A leucine on a helix of the target, a thioredoxin family protein from Candidatus Saccharibacteria, offers a hydrophobic foothold in a site otherwise rich in charged side chains. A 65-residue minibinder lays its third and fourth helices against this helix and the neighboring loops. All structures and binding effects here are computed predictions, not experimental findings.

Target sequence: MRVVMVYREKSEHRMAVETFLREYRYRTGREIETLDPDTREGVAFCRLYDIVEYPTIVAVTDDGVLYQRWRGAQLPTINEVQSAALA

Starting binder: MTERERFERFARNGPASVPAFADLEEFLEFHREVLKSGFLKTLPPEARKAMVRSLKIVYRILLRQ

The predicted pose of the binder on its target:
Amino acid sequence: MRVVMVYREKSEHRMAVETFLREYRYRTGREIETLDPDTREGVAFCRLYDIVEYPTIVAVTDDGVLYQRWRGAQLPTINEVQSAALA
Amino acid sequence: MTERERFERFARNGPASVPAFADLEEFLEFHREVLKSGFLKTLPPEARKAMVRSLKIVYRILLRQ
Repeated sequence: MRVVMVYREKSEHRMAVETFLREYRYRTGREIETLDPDTREGVAFCRLYDIVEYPTIVAVTDDGVLYQRWRGAQLPTINEVQSAALA
Repeated sequence: MTERERFERFARNGPASVPAFADLEEFLEFHREVLKSGFLKTLPPEARKAMVRSLKIVYRILLRQ
């Protein structure tokens, strides 16, 4: 599974997202890939997976199929994201 | 050309399909439709892997333009 956090550093959600990313690394020993939705790559990714709200976490299979999505400011638990990453 | 025929043509042509897309945006719309359709699930494992590889290659080529 590829796990991607899509968010803007210049948003009210920055602190909550970055706290989540630090806790995930601390608890799991792994990192979550981040994307800025305003970059060319981020725009393309958001169009591919229909991401229209930030922050959003997606888990994507090796085939590029969306496995799980968590949209909006209410971030999931670290256990939920880790379980999707390991599925 | 039907959507399924477009998918099958892409599967056959692989990365040679790049000229079939005017730009990245057209390709992303196509890629999204492939994922939503469940077409990949209809393919044998070998063909599925080949198509996924081709989708990634075409994406990278068009993203860099």

Each mutant makes one swap in the reference, meaning the best binder so far, which at first is the starting sequence.

## Mutant 1: R32K

Arg32, on the binder's third helix, rests against target Asp50 and forms a salt bridge with it. Modeling suggests that with R32K the binder gains a great deal of affinity. Lysine keeps the salt bridge, packs against target Leu48 and hydrogen-bonds to the backbone of target Arg47. In this setting it may fit more easily while supplying the same charge. This mutant becomes the reference.

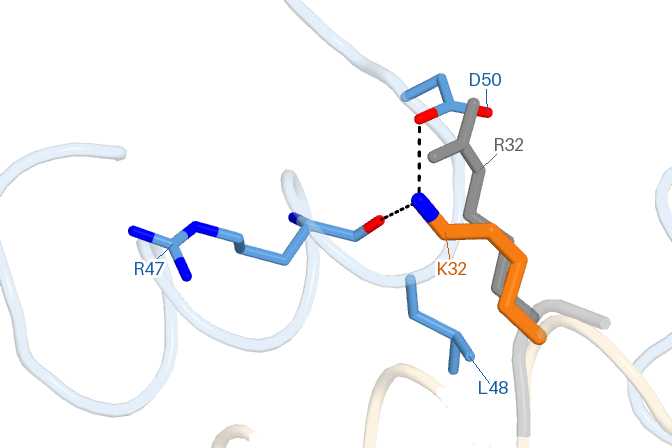
R32K beside target Arg47, Leu48 and Asp50, with the old side chain in gray, the new one in orange and target residues in blue. Here and below, any dashes link polar atoms that lie close in one sampled model; the text counts only contacts that most of the models share.

## Mutant 2: L40D

Leu40 lies in a binder loop and only grazes target Asp63. With L40D, the binder ends up binding far worse in the prediction. No reliable pose emerges, but a negative charge placed near Asp63 would plausibly be repelled.

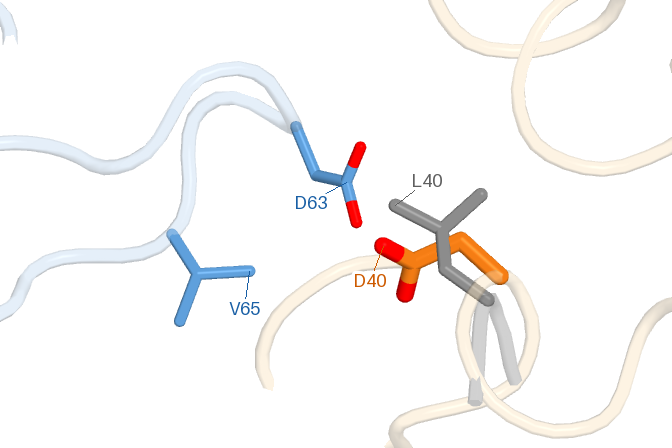
L40D laid onto the reference pose, with target Asp63 and Val65.

## Mutant 3: L35F

Binder Leu35, on the third helix, nestles against target Leu48, Gly64 and Val65. The L35F mutant is predicted to bind much less strongly than the reference. It cannot be placed on the target with confidence. Phenylalanine is also hydrophobic, so the likely trouble is the size and rigidity of its ring.

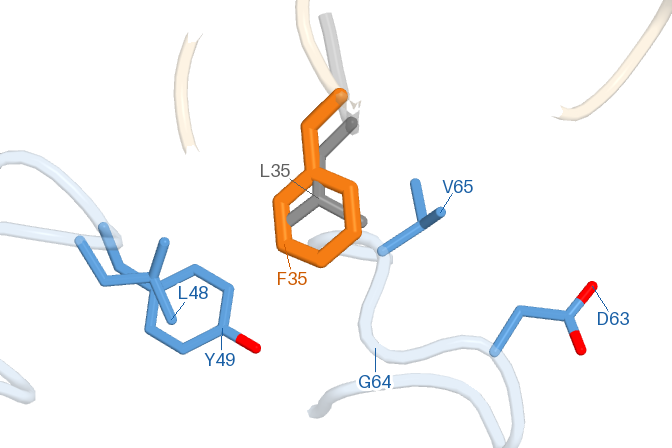
L35F among target Leu48, Tyr49, Asp63, Gly64 and Val65.

## Mutant 4: V52Y

Val52, on the binder's fourth helix, touches target Asp63. For V52Y, we would expect much weaker binding than the reference's. Tyrosine spreads across target Asp62, Asp63 and Gly64, but binder Lys32 loses contact with target Leu48, and binder Leu35 with target Val65. The larger side chain may prop the third helix away from the surface.

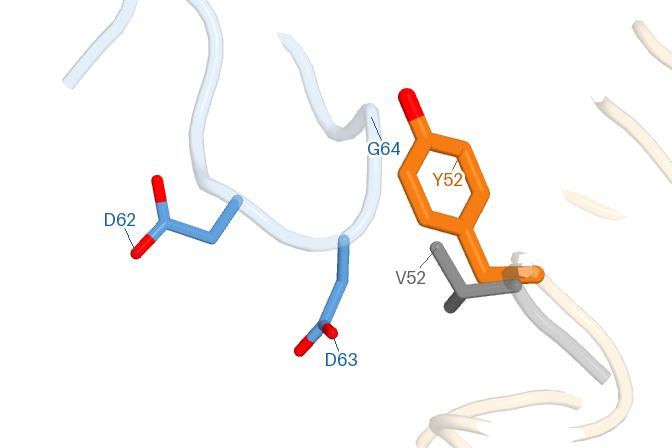
V52Y against target Asp62, Asp63 and Gly64.

## Mutant 5: R48S

Binder Arg48 also lies against target Asp63 from the fourth helix. In the R48S mutant, the modeled interaction is greatly weakened. Serine scarcely reaches Asp63, and the swap probably costs both packing and a positive charge that suits this acidic loop.

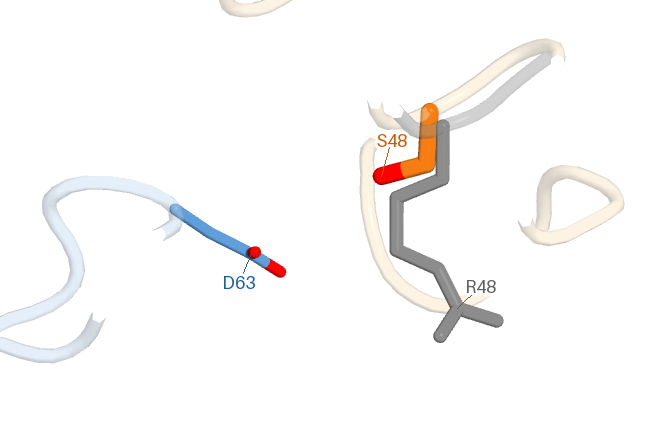
R48S beside target Asp63.

## Mutant 6: L63E

Leu63, late in the binder's fourth helix, packs against target Arg40 and Glu41, and its backbone hydrogen-bonds to Arg40. Modeling suggests that with L63E the binder loses affinity. That hydrogen bond survives, but the packing disappears, as does the bond from binder Leu62's backbone to Arg40. Glutamate probably covers this surface poorly and may be repelled by Glu41.

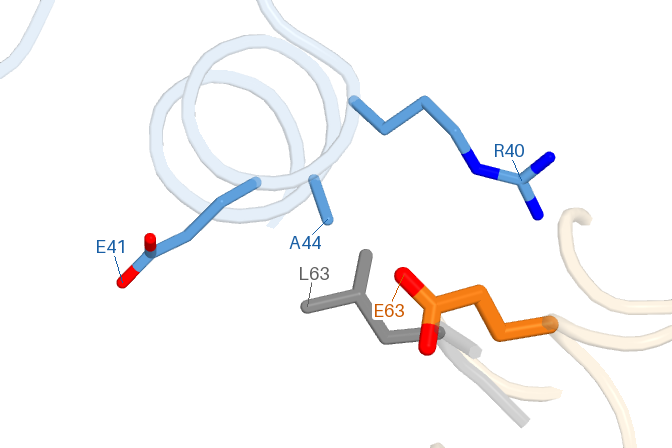
L63E with target Arg40, Glu41 and Ala44.

## Mutant 7: E29D

Glu29, on the binder's third helix, makes no lasting contact with the target. With E29D, the binder is predicted to end up binding better. Aspartate takes over the salt bridge to target Arg47 from binder Glu25, and binder Lys32 now packs against target Asp50. The shorter side chain seems to hold its charge in a more useful place. The swap joins R32K in the reference.

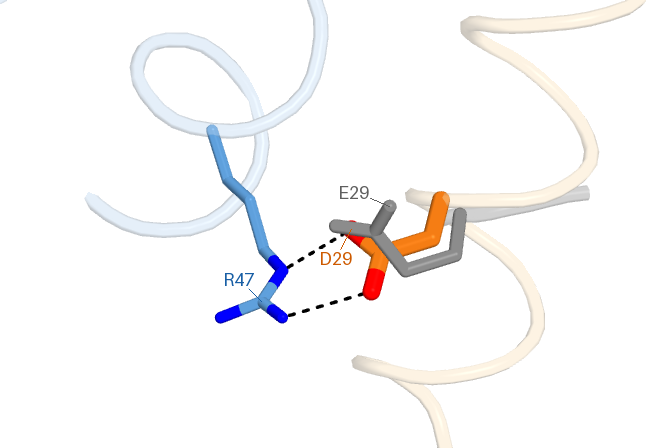
E29D beside target Arg47.

## Mutant 8: K36V

Binder Lys36, on the third helix, brushes target Asp50. The K36V mutant is computed to bind far less strongly than the reference. Valine makes no steady target contact, and binder Lys32 loses its packing against Asp50. Because valine branches close to the backbone, it is a poor helix former and may unsettle its neighbors.

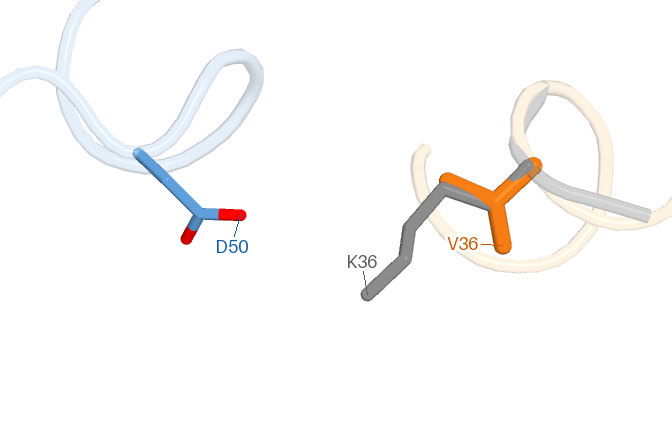
K36V with target Asp50.

## Mutant 9: L35Q

In the current reference, binder Leu35 touches target Tyr49 as well as Leu48, Gly64 and Val65. For L35Q, we would expect binding to be far weaker. Glutamine only skims Gly64 and Val65, and binder Lys32 no longer packs against target Asp50. A polar amide is probably a poor match for this largely nonpolar patch.

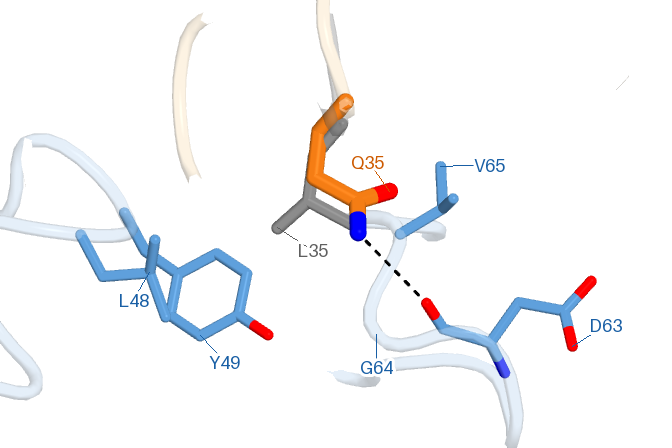
L35Q among target Leu48, Tyr49, Asp63, Gly64 and Val65.

## Mutant 10: L35F with Asp29

L35F now comes in a binder carrying Asp29, replacing the leucine that rests on target Leu48, Tyr49, Gly64 and Val65. The predicted interaction is greatly weakened, and again no dependable pose appears. Taken with the glutamine mutant, this suggests that the position needs both leucine's shape and its nonpolar character.

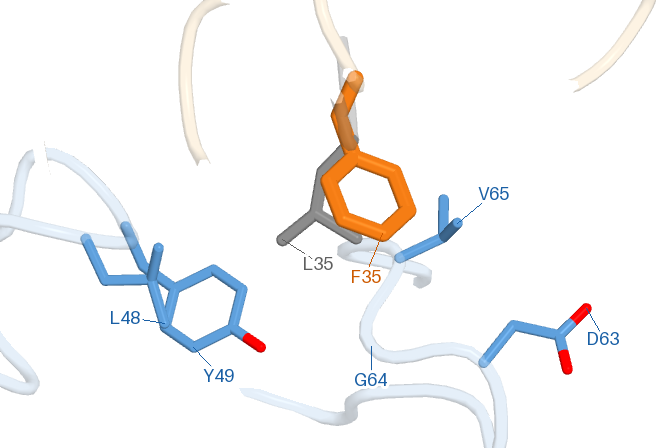
L35F with target Leu48, Tyr49, Asp63, Gly64 and Val65.

## Mutant 11: K32R

Binder Lys32 packs against target Leu48 and Asp50, pairs with the charge of Asp50 and hydrogen-bonds to the backbone of target Arg47. Modeling suggests that with K32R the binder retains about the same affinity. Arginine keeps these contacts except the packing on Asp50, and brings its charge close to that of Arg47.

The contacts do not explain why the two residues differed so much earlier. The binder has since acquired Asp29, so the value of this swap may depend on its neighbors. The reference keeps lysine.

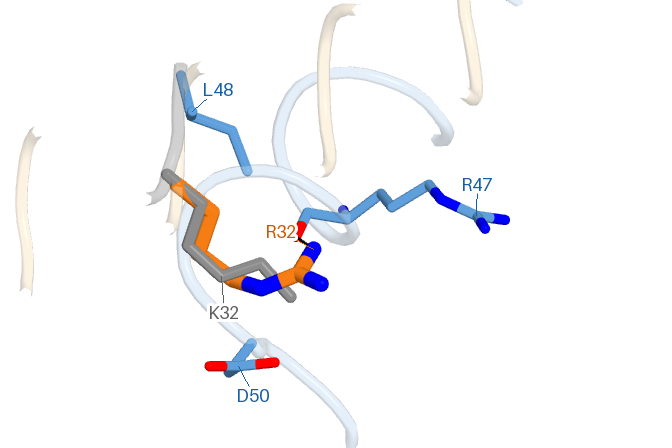
K32R beside target Arg47, Leu48 and Asp50.

## Mutant 12: H31I

His31, on the binder's third helix, leans on target Leu48. With H31I, the binder ends up binding worse in the model. Isoleucine still touches Leu48, and binder Lys56 gains a hydrogen bond to the backbone of target Asp62, but binder Leu35 loses touch with target Leu48 and Tyr49. The branched side chain seems to keep its own contact at a neighbor's expense.

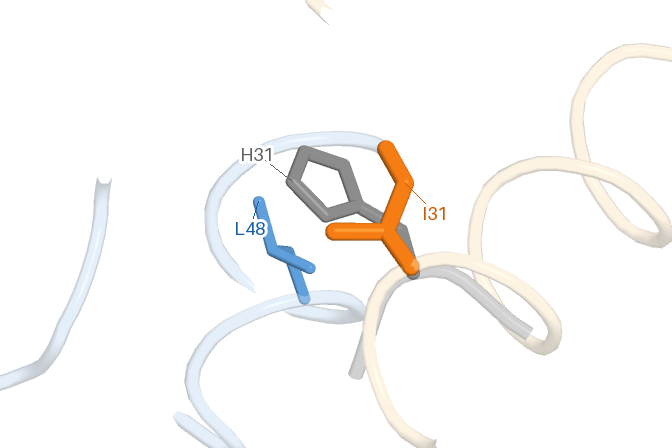
H31I against target Leu48.

## Mutant 13: H31R

H31R puts arginine in place of the same binder histidine that touches target Leu48. This mutant is predicted to bind much less strongly than the reference. Its placement is uncertain, but a long, charged side chain may fit poorly where a compact ring lay against leucine.

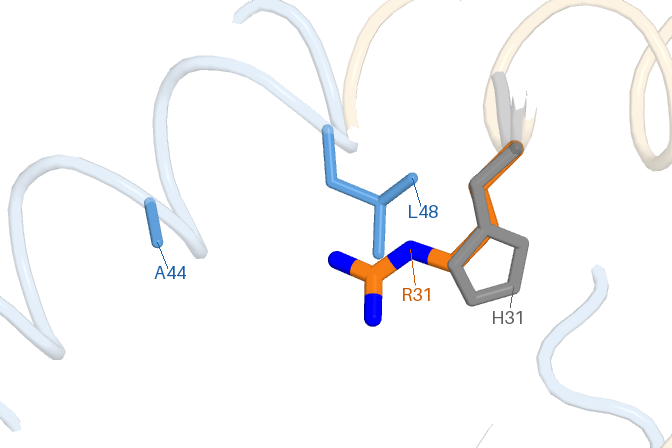
H31R laid onto the reference pose, with target Ala44 and Leu48.

## Mutant 14: E25S

Binder Glu25, on the third helix, now packs against target Arg47 without a salt bridge. For E25S, we would expect weaker binding than the reference's. Serine forms a hydrogen bond to Arg47, which apparently does not repay the loss of glutamate's packing and nearby negative charge.

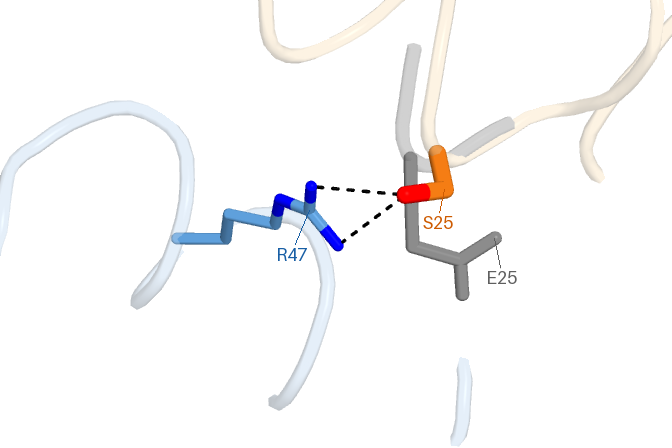
E25S beside target Arg47.

## Mutant 15: K36S

K36S replaces the binder lysine that lightly touches target Asp50. In this mutant, the predicted interaction is roughly preserved. Serine, like valine, makes no steady target contact, but here binder Lys32 keeps its packing. The charge at position 36 thus appears dispensable, and valine's penalty more likely comes from its shape. The reference keeps Lys36.

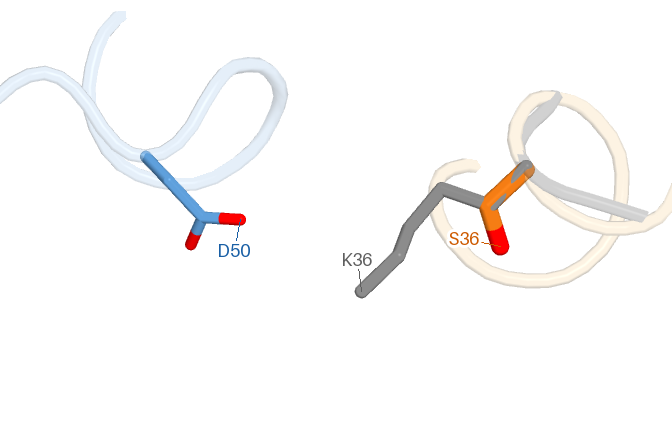
K36S with target Asp50.

## Mutant 16: L63Y

Binder Leu63 lies across target Arg40 and Glu41, its backbone hydrogen-bonded to Arg40. Modeling suggests that with L63Y the binder gains affinity. Tyrosine keeps those contacts and adds a hydrogen bond to the backbone of Glu41. Binder Lys32 loses its bond to the backbone of target Arg47, and binder Leu62 its bond to Arg40, but a broad ring with a polar tip appears to outweigh these losses. The swap is carried forward.

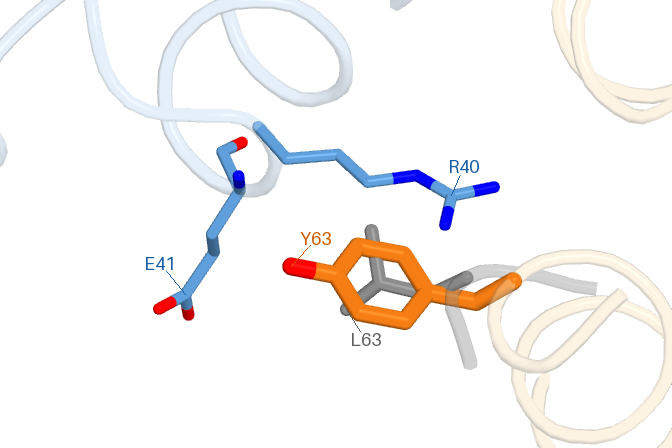
L63Y against target Arg40 and Glu41.

## Mutant 17: K32M

Binder Lys32 still packs against target Leu48 and Asp50 and forms a salt bridge with the latter. With K32M, the binder is expected to end up binding far worse. No trustworthy pose results. Methionine resembles lysine in length but lacks its charge, which points to the missing salt bridge as the likely cause. The swap is not kept.

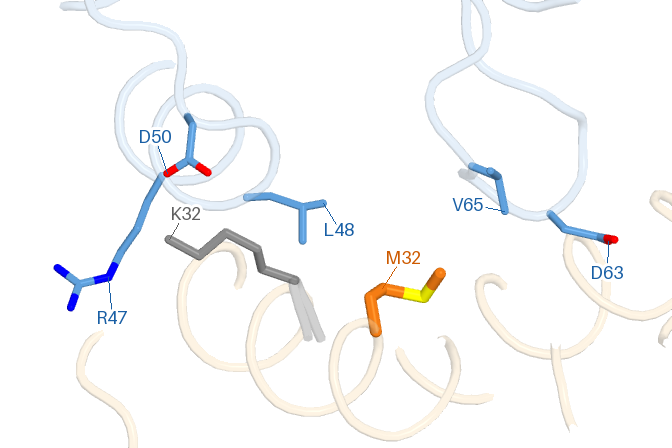
K32M laid onto the reference pose, with target Arg47, Leu48, Asp50, Asp63 and Val65.

## What the target wants

The best design carries E29D, R32K and L63Y. Its interface is modeled with confidence, and it is predicted to bind far better than the starting binder.

Final binder: MTERERFERFARNGPASVPAFADLEEFLDFHKEVLKSGFLKTLPPEARKAMVRSLKIVYRILYRQ

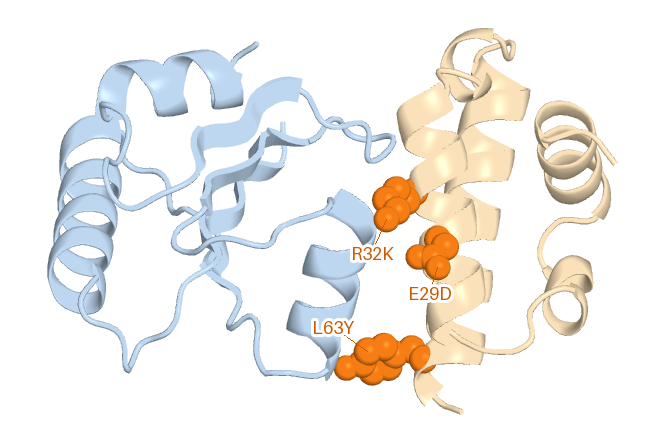
The final complex, with the target in pale blue, the binder in pale orange and the side chains that differ from the start as orange spheres.

On the binder's third helix, the predictions favor a snug center flanked by complementary charges. Leu35 suits the patch formed by target Leu48, Tyr49, Gly64 and Val65, with binder His31 alongside on Leu48. Binder position 32 calls for a positive charge facing target Asp50, either lysine or, with Asp29 present, arginine. Target Arg47 is best met by the binder's acidic Asp29 and Glu25.

On the binder's fourth helix, they favor a long, basic Arg48 and a small Val52 against target Asp63, and a tyrosine at position 63 across target Arg40 and Glu41. Binder Leu28 and Tyr59 both touch target Ala44, though no mutant tests them.

The predictions disfavor aromatic bulk at binder positions 35 and 52, glutamine at 35, isoleucine or arginine at 31, and acidic residues at 40 or 63. They also argue against removing the charge at 25, 32 or 48. Even position 36, which hardly meets the target and tolerates serine, is best kept free of valine.